Mutating a nanobody against a HIT family protein

The target is a histidine triad (HIT) family protein from Oscillospiraceae bacteria. The site considered here combines two helical stretches with nearby loops, and it offers a mix of hydrophobic, polar and charged side chains.

Target sequence: MKSAEPCMYCQEDNRLCELMLKVAKLDTSTVYLYRETSYPGRCVLAVNRHVHKLTELSEEERNGLFREVTLVAGAIISLYGPQHMNYLILGDKSPHLHVHLVPKYQDGKDWGSVFQMMPSPSKFLEDQEYSRQIALLRQELMGS

Starting nanobody: EVQLVESGGGLVQAGGSLRLSCVASGISLSNKFMAWYRQPPGNERDWVATIRRDRTYYADSVKGRFTVSRDNAKNTLYLQMNSLEPEDTATYYCWDIIRQIWGQGTLVTVSS

The two are predicted to dock like this:
Amino acid sequence: MKSAEPCMYCQEDNRLCELMLKVAKLDTSTVYLYRETSYPGRCVLAVNRHVHKLTELSEEERNGLFREVTLVAGAIISLYGPQHMNYLILGDKSPHLHVHLVPKYQDGKDWGSVFQMMPSPSKFLEDQEYSRQIALLRQELMGS
Amino acid sequence: EVQLVESGGGLVQAGGSLRLSCVASGISLSNKFMAWYRQPPGNERDWVATIRRDRTYYADSVKGRFTVSRDNAKNTLYLQMNSLEPEDTATYYCWDIIRQIWGQGTLVTVSS
Repeated sequence: MKSAEPCMYCQEDNRLCELMLKVAKLDTSTVYLYRETSYPGRCVLAVNRHVHKLTELSEEERNGLFREVTLVAGAIISLYGPQHMNYLILGDKSPHLHVHLVPKYQDGKDWGSVFQMMPSPSKFLEDQEYSRQIALLRQELMGS
Repeated sequence: EVQLVESGGGLVQAGGSLRLSCVASGISLSNKFMAWYRQPPGNERDWVATIRRDRTYYADSVKGRFTVSRDNAKNTLYLQMNSLEPEDTATYYCWDIIRQIWGQGTLVTVSS
């Protein structure tokens, strides 16, 4: 019975690596680039402390998280040029608190409707392209 | 219908120069996140250069020899290749990262 599997964000194990790749560790959260690329530039911010709910965050953690959400969204906007960002916090199956940052393009997938959490069919980049986009995202995050 | 068409490839002696073009139709290349890749015979595609707005980035193997640029009026991406070496022999592709569209490629052969 697998009722107590370790958290993939805490372990940063193969389950996590199959879904997303680490970009940077920030003060409050860690930024990941999502592998499935139907929404180019999609990132996930996972809070560095293992908490399940927004209500468990201190005021400092809450402010830090949303400062980092806006910082990363700005980097995504600067690099990828989406027309709008979508933001989603869930946790039913992976309760470690994390935020999806999902870029939307007027001539791209699902403009005007809810993005798909696991798009079908899935789209992926060549392996070396992930490393390149991560490097560019890091540069945008470090430039103010 | 979005299409990317590369041209300008050919046979050149080592030390020579070529300019590759990638003409887009069905989309504007203005400010787009674009890249050049190359595929040497029998090998995987390798990244060459990237352009986004006014920022450009290069693989170490081509830095200082290759220049990527864009002419928005002609909707064309360029790759200026100088001081060519036999190791630069490959099919060169342009790539629209957002729409994930490859061109058909243009062959560059550098003879020693």

Residues are numbered sequentially along each chain, not by an antibody scheme. All structures, and every rise or fall in binding, are computed predictions that no measurement has checked. Each step mutates the reference, meaning the best design so far. The first reference is the starting nanobody, which cannot be placed reliably on the target, so its residues have no assignable contacts.

Step 1. What does Ile98Phe do? It swaps a branched aliphatic side chain for an aromatic ring in CDR3, the nanobody's third binding loop.

Prediction: The mutant comes out behind and still has no dependable position on the target. A larger hydrophobic group here seems insufficient to anchor the loop.

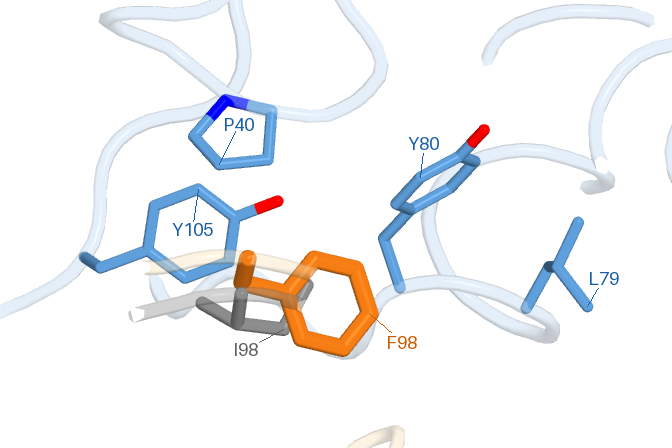
Ile98Phe, with the old side chain in gray, the new one in orange, and target Pro40, Leu79, Tyr80 and Tyr105 in blue. Each close-up shows one of several predicted models, with close polar atoms joined by dashes; the text counts only contacts that most of the models share.

Step 2. How do Tyr57Met in CDR2 and Gln100Ser in CDR3 fare? One replaces a ring with a flexible chain, and the other shortens a polar side chain.

Prediction: The pair is predicted to be deleterious. With no trustworthy complex to inspect, neither mutation can be singled out.

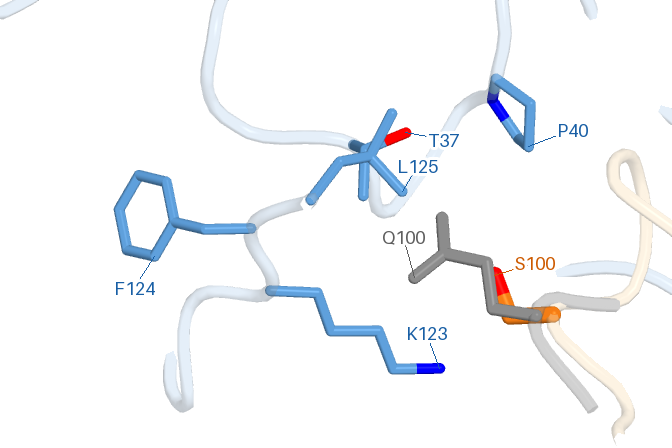
Gln100Ser with target Thr37, Pro40, Lys123, Phe124 and Leu125.

Step 3. What about Arg55Tyr, which removes a positive charge from CDR2, together with Ile98Leu, which moves a branch point in CDR3?

Prediction: Modelled affinity falls. The placement remains uncertain, so no contacts explain the drop.

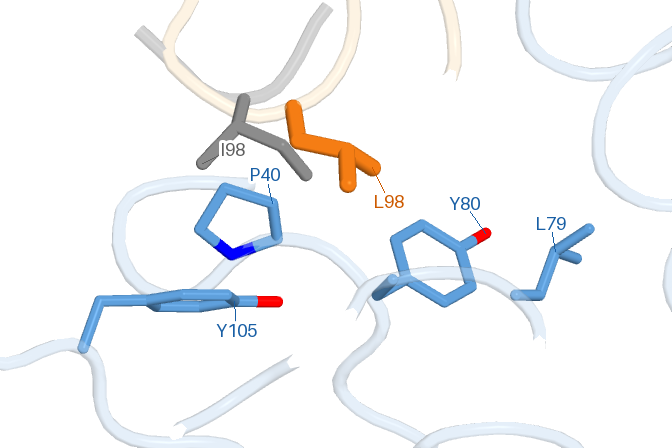
Ile98Leu with target Pro40, Leu79, Tyr80 and Tyr105.

Step 4. What follows from Thr50Ile, which keeps a branched side chain in CDR2 but gives up its hydroxyl?

Prediction: The mutation is predicted to be damaging, and no clear binding mode appears. Lost hydrogen bonding capacity is one possible reason.

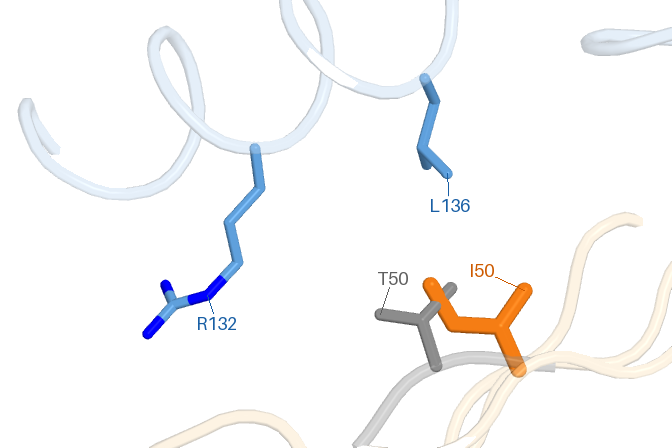
Thr50Ile with target Arg132 and Leu136.

Step 5. How does CDR3 respond to Ile98Trp, which brings in the largest aromatic side chain?

Prediction: This variant also comes out behind, with its docking unresolved. Together with phenylalanine and leucine, it suggests that a different hydrophobe at nanobody position 98 is not what the starting design lacks.

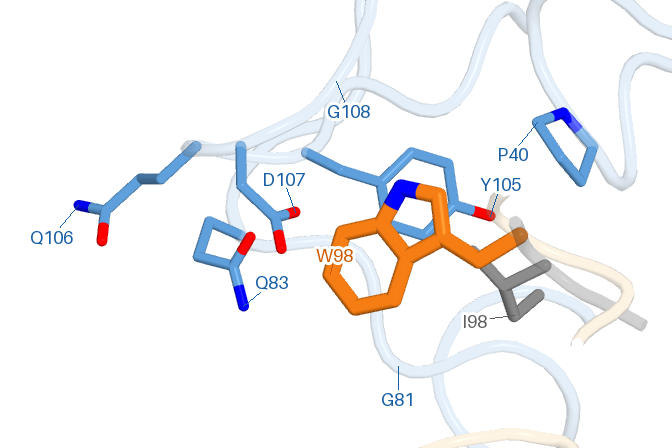
Ile98Trp with target residues including Pro40, Gly81, Tyr105 and Asp107.

Step 6. What is the effect of Arg52His, which exchanges a long, positive CDR2 side chain for a short, mostly neutral ring?

Prediction: Computed affinity falls. Arginine's reach or its hydrogen bond donors may matter, though neither design docks clearly enough to show this.

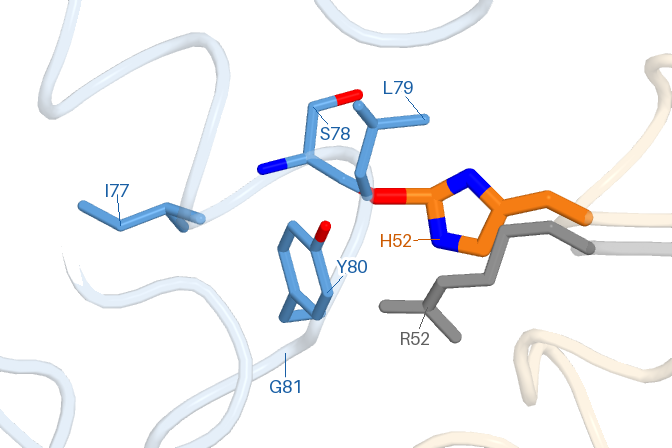
Arg52His with the target stretch from Ile77 to Gly81.

Step 7. What happens when Phe33Leu takes a ring out of CDR1 while Gln100Tyr adds one to CDR3?

Prediction: The combination is predicted to be deleterious, with no reliable interface to say why. The starting nanobody remains the reference.

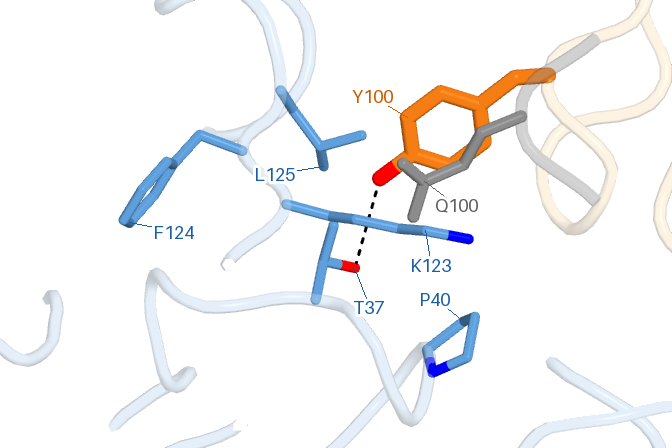
Gln100Tyr with target Thr37, Pro40, Lys123, Phe124 and Leu125.

Step 8. And Phe33Pro with Ile98His, which constrain the CDR1 backbone and put a polar ring in CDR3?

Prediction: The double mutant comes out behind and finds no definite position. Proline may distort CDR1, but its effect cannot be separated from that of the histidine.

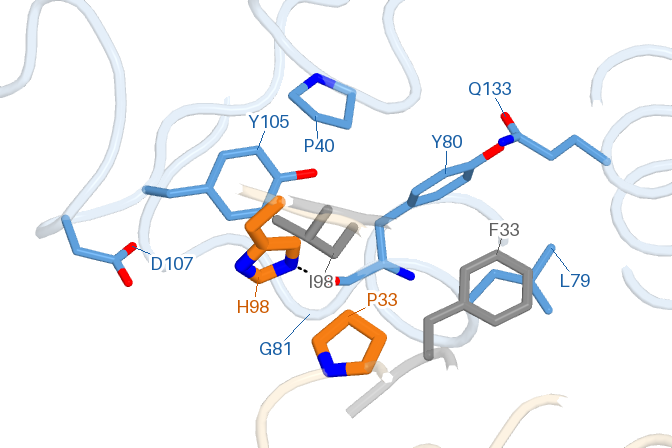
Ile98His and Phe33Pro with target residues including Pro40, Leu79, Tyr80 and Tyr105.

Step 9. What does Phe33Leu do alongside Ile97Thr, which gives CDR3 a smaller branched side chain bearing a hydroxyl?

Prediction: Modelled affinity rises sharply, and this design becomes the reference. The nanobody now has a well-defined position, with its Leu33 against target Leu79 and Tyr80 and its Thr97 against target Gln133.

A small polar residue plausibly suits that glutamine neighbour better than isoleucine does. Since Leu33 was also present in step 7, Thr97 is the likelier cause, although neither mutation is tested alone.

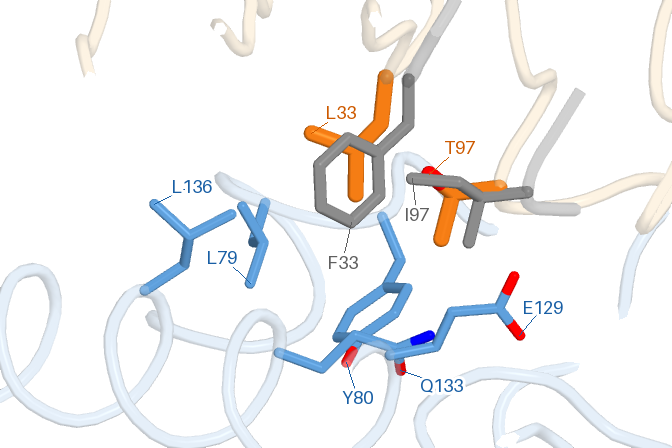
Phe33Leu and Ile97Thr with target Leu79, Tyr80, Glu129, Gln133 and Leu136.

Step 10. How do the reversion Leu33Phe and the new mutation Ile98Thr fare together? In the reference, Leu33 touches target Leu79 and Tyr80, while Ile98 lies against target Pro40, Tyr80 and Tyr105.

Prediction: The pair is predicted to be beneficial, and both are carried forward. Phe33 keeps the leucine's partners and also reaches target Arg132 and Leu136, while Thr98 holds on to Tyr80 and Tyr105. Target Arg132 now rests against nanobody Ala35 and hydrogen bonds with Thr50 and Thr97. In exchange, nanobody Arg45 loses a backbone hydrogen bond to target Gln128, and nanobody Gln100 leaves target Leu125.

The broad ring may help by bridging the two helical stretches, though Thr98 could share the credit. Leu33 is evidently not needed for a defined complex.

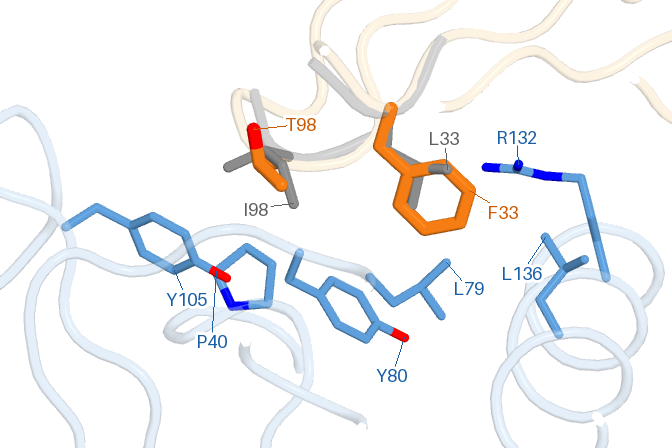
Leu33Phe and Ile98Thr with target Pro40, Leu79, Tyr80, Tyr105, Arg132 and Leu136.

Step 11. What if Phe33Ile and Ala35Tyr shift the aromatic bulk along CDR1? Phe33 spans target Leu79, Tyr80, Arg132 and Leu136, and Ala35 also meets Arg132.

Prediction: Computed affinity falls steeply, and the nanobody no longer docks reliably. Tyrosine may crowd target Arg132 where a methyl group fitted, and isoleucine may cover too little of the surface under the ring.

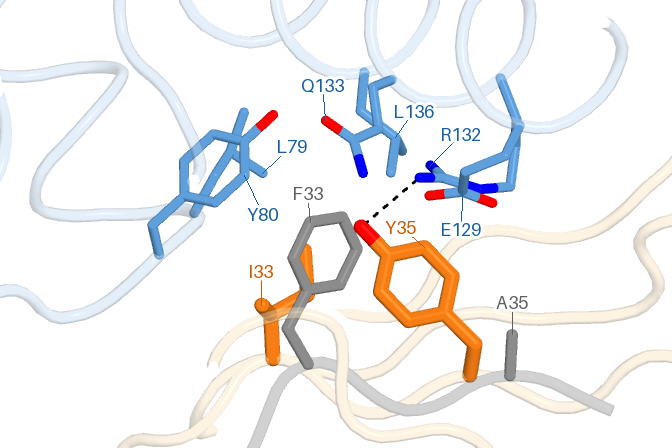
Phe33Ile and Ala35Tyr with target residues including Leu79, Tyr80, Arg132 and Leu136.

Step 12. What comes of Ala35Gly with Thr97Lys? Ala35 sits against target Arg132, while Thr97 hydrogen bonds to that arginine and touches target Gln133.

Prediction: These mutations are predicted to be severely damaging, and the defined binding mode disappears. Lysine would put a positive charge near the arginine, and glycine removes the methyl group that met it. Either could unsettle this patch.

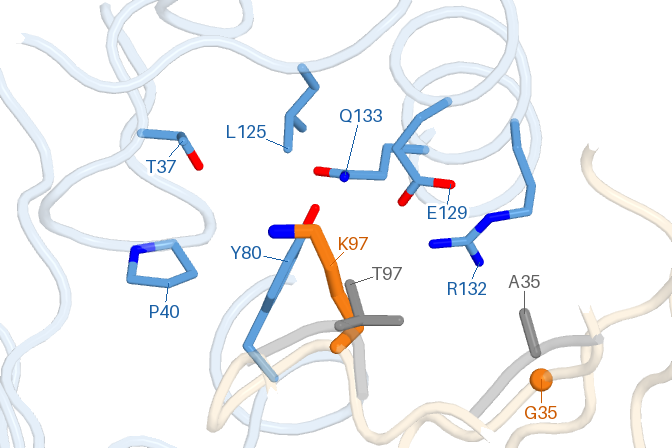
Thr97Lys and Ala35Gly with target residues including Glu129, Arg132 and Gln133.

Step 13. How does CDR2 take Arg52Pro and Arg53Leu? Arg52 hydrogen bonds to the backbone of target Ser78 and Leu79 and leans on Leu79, whereas Arg53 only grazes Ser78.

Prediction: The variant comes out far behind. Pro52 still touches Leu79 and Leu53 brushes Ser78, but the backbone hydrogen bonds are gone. Nanobody Phe33 and Ala35 also lose target Arg132, and nanobody Arg45 loses its salt bridge to target Glu126.

Proline has no donor to offer backbone carbonyls, which probably contributes, although the pair also removes positive charge and may reshape the loop.

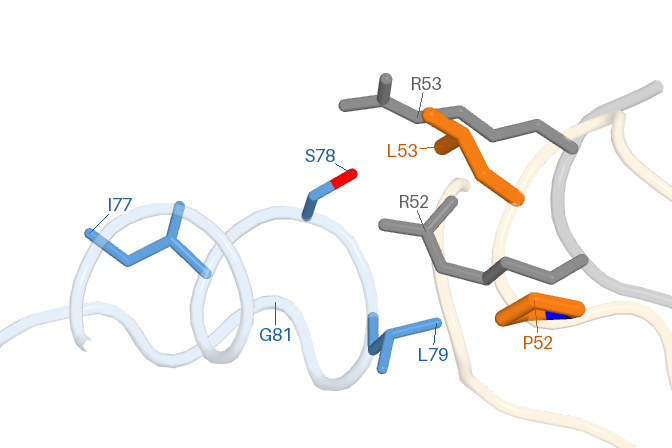
Arg52Pro and Arg53Leu with target Ile77, Ser78, Leu79 and Gly81.

Step 14. What about Arg52Lys with Thr97Leu? The first keeps a positive charge where arginine bonds to the target backbone, and the second puts a hydrophobe where threonine meets target Arg132 and Gln133.

Prediction: Expected affinity falls a long way, and the placement becomes uncertain. Leucine cannot make threonine's hydrogen bond and resembles the original isoleucine. Lysine may also be a poor substitute for arginine's flat array of donors, so the blame cannot be divided.

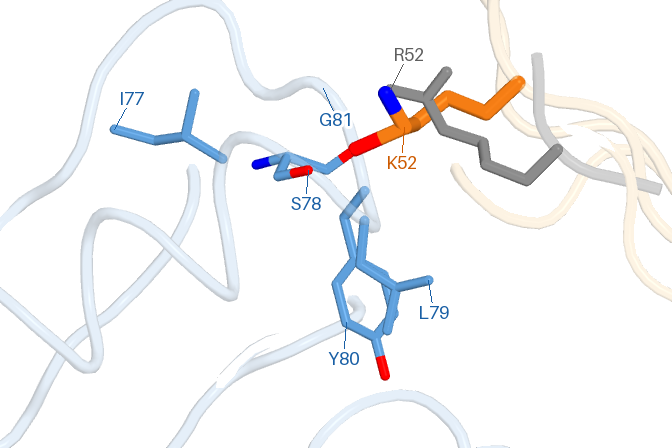
Arg52Lys with the target stretch from Ile77 to Gly81.

Step 15. What do Arg52Val and Thr98Asn do? In the reference, Arg52 engages target Ser78 and Leu79, and Thr98 rests on target Tyr80 and Tyr105.

Prediction: The pair is predicted to be deleterious. Asn98 keeps both tyrosine contacts and adds a hydrogen bond to the backbone of Tyr80, while Val52 touches Leu79 without bonding to the backbone. Nanobody Phe33 gains target Gln133, but it and Ala35 lose target Arg132, and the salt bridge from Arg45 to target Glu126 breaks.

The same losses appear in step 13, which suggests that Arg52 helps align the wider interface.

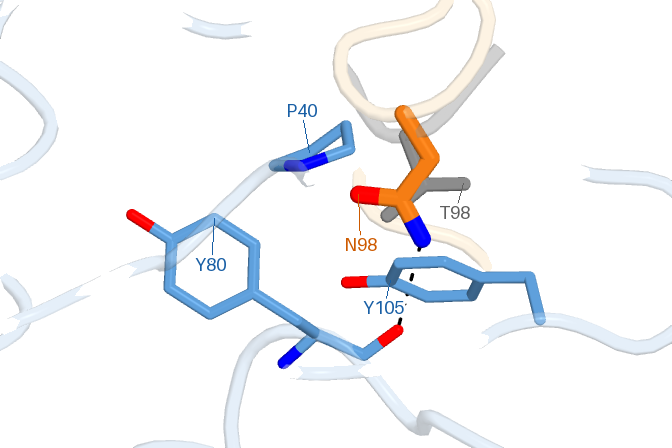
Thr98Asn with target Pro40, Tyr80 and Tyr105.

Step 16. What is the effect of Arg99Gly? This CDR3 arginine lies against target Asp107 and forms a salt bridge with it.

Prediction: The mutation is predicted to be advantageous and joins the reference. Gly99 makes no lasting target contact, while nanobody Thr50 gains one with target Leu136.

The contacts do not readily explain why giving up a salt bridge helps. Exposed ion pairs often contribute little, because water competes for both charges, and glycine may let the loop settle more comfortably.

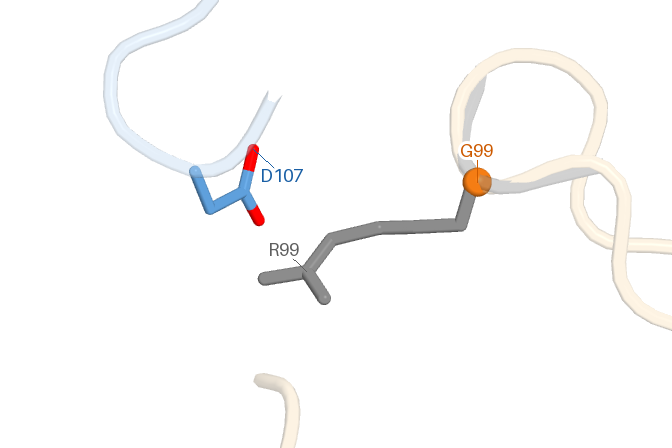
Arg99Gly with target Asp107.

Step 17. What does Asp54Glu change? It lengthens an acidic CDR2 side chain that has no persistent contact with the target.

Prediction: The swap is predicted to be neutral, so the reference stands. Glu54 finds no steady partner either, as might be expected for a conservative change outside the contact surface.

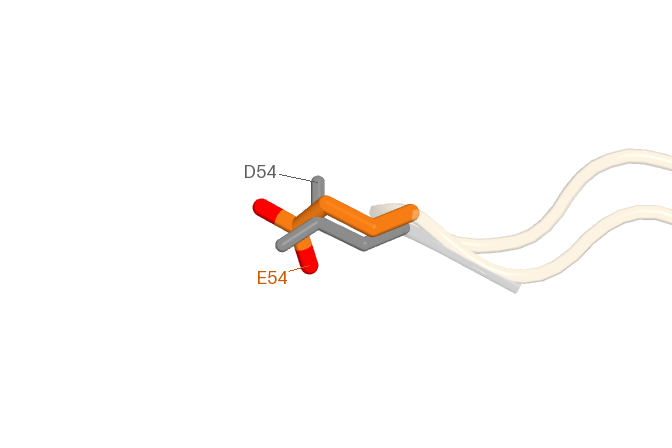
Asp54Glu, with no target residue near enough to draw.

Step 18. How does Ser30Glu fare? It adds a negative charge in CDR1, where the serine makes no regular contact with the target.

Prediction: The mutation is predicted to be tolerated, with about the same result as the reference, and is not kept. Glu30 does not engage the target. Nanobody Tyr37 loses its packing against target Glu129 and its hydrogen bond to that residue's backbone, apparently at little net cost.

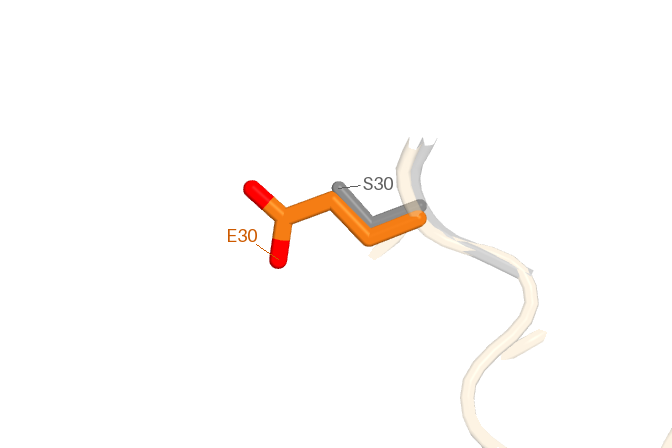
Ser30Glu, with no target residue close enough to appear.

The best design overall is the one from step 16, which comes out far ahead of the start in the prediction and has a confidently modelled interface. It carries Ile97Thr, Ile98Thr and Arg99Gly, all in CDR3.

Final sequence: EVQLVESGGGLVQAGGSLRLSCVASGISLSNKFMAWYRQPPGNERDWVATIRRDRTYYADSVKGRFTVSRDNAKNTLYLQMNSLEPEDTATYYCWDTTGQIWGQGTLVTVSS

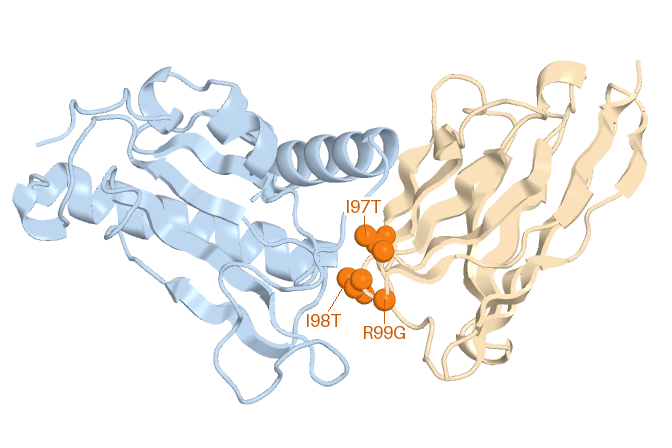
The final complex, with the target in pale blue, the nanobody in pale orange and side chains that differ from the start as orange spheres.

So what does this target want from a binder? The predictions favor small residues around target Arg132, with nanobody Ala35 packing against it and Thr50 and Thr97 supplying hydrogen bonds. They favor an aromatic Phe33 reaching from target Leu79 and Tyr80 to Arg132 and Leu136, and Arg52 to bond with the backbone of target Ile77, Ser78 and Leu79. In CDR3, a compact Thr98 suits target Pro40, Tyr80 and Tyr105, and glycine is preferred to arginine at position 99. Apart from that glycine, these preferences rest largely on paired mutations.

Other contacts in the final model are less well tested. Nanobody Arg45 and Arg55 form salt bridges with target Glu126 and Glu140, respectively. Nanobody Tyr37 and Trp95 hydrogen bond to target Glu129, as Asp46 and the Trp47 backbone do to target Gln128. Nanobody Tyr57 covers target Leu136 and Gln139, and nanobody Gln100 bonds to target Thr37.

The predictions argue against replacing Arg52 or putting isoleucine at nanobody position 50. They also disfavor designs that trade Ala35 for tyrosine or glycine, or Thr97 for lysine or a larger hydrophobe. The glutamates tried at positions 30 and 54 offer no predicted gain.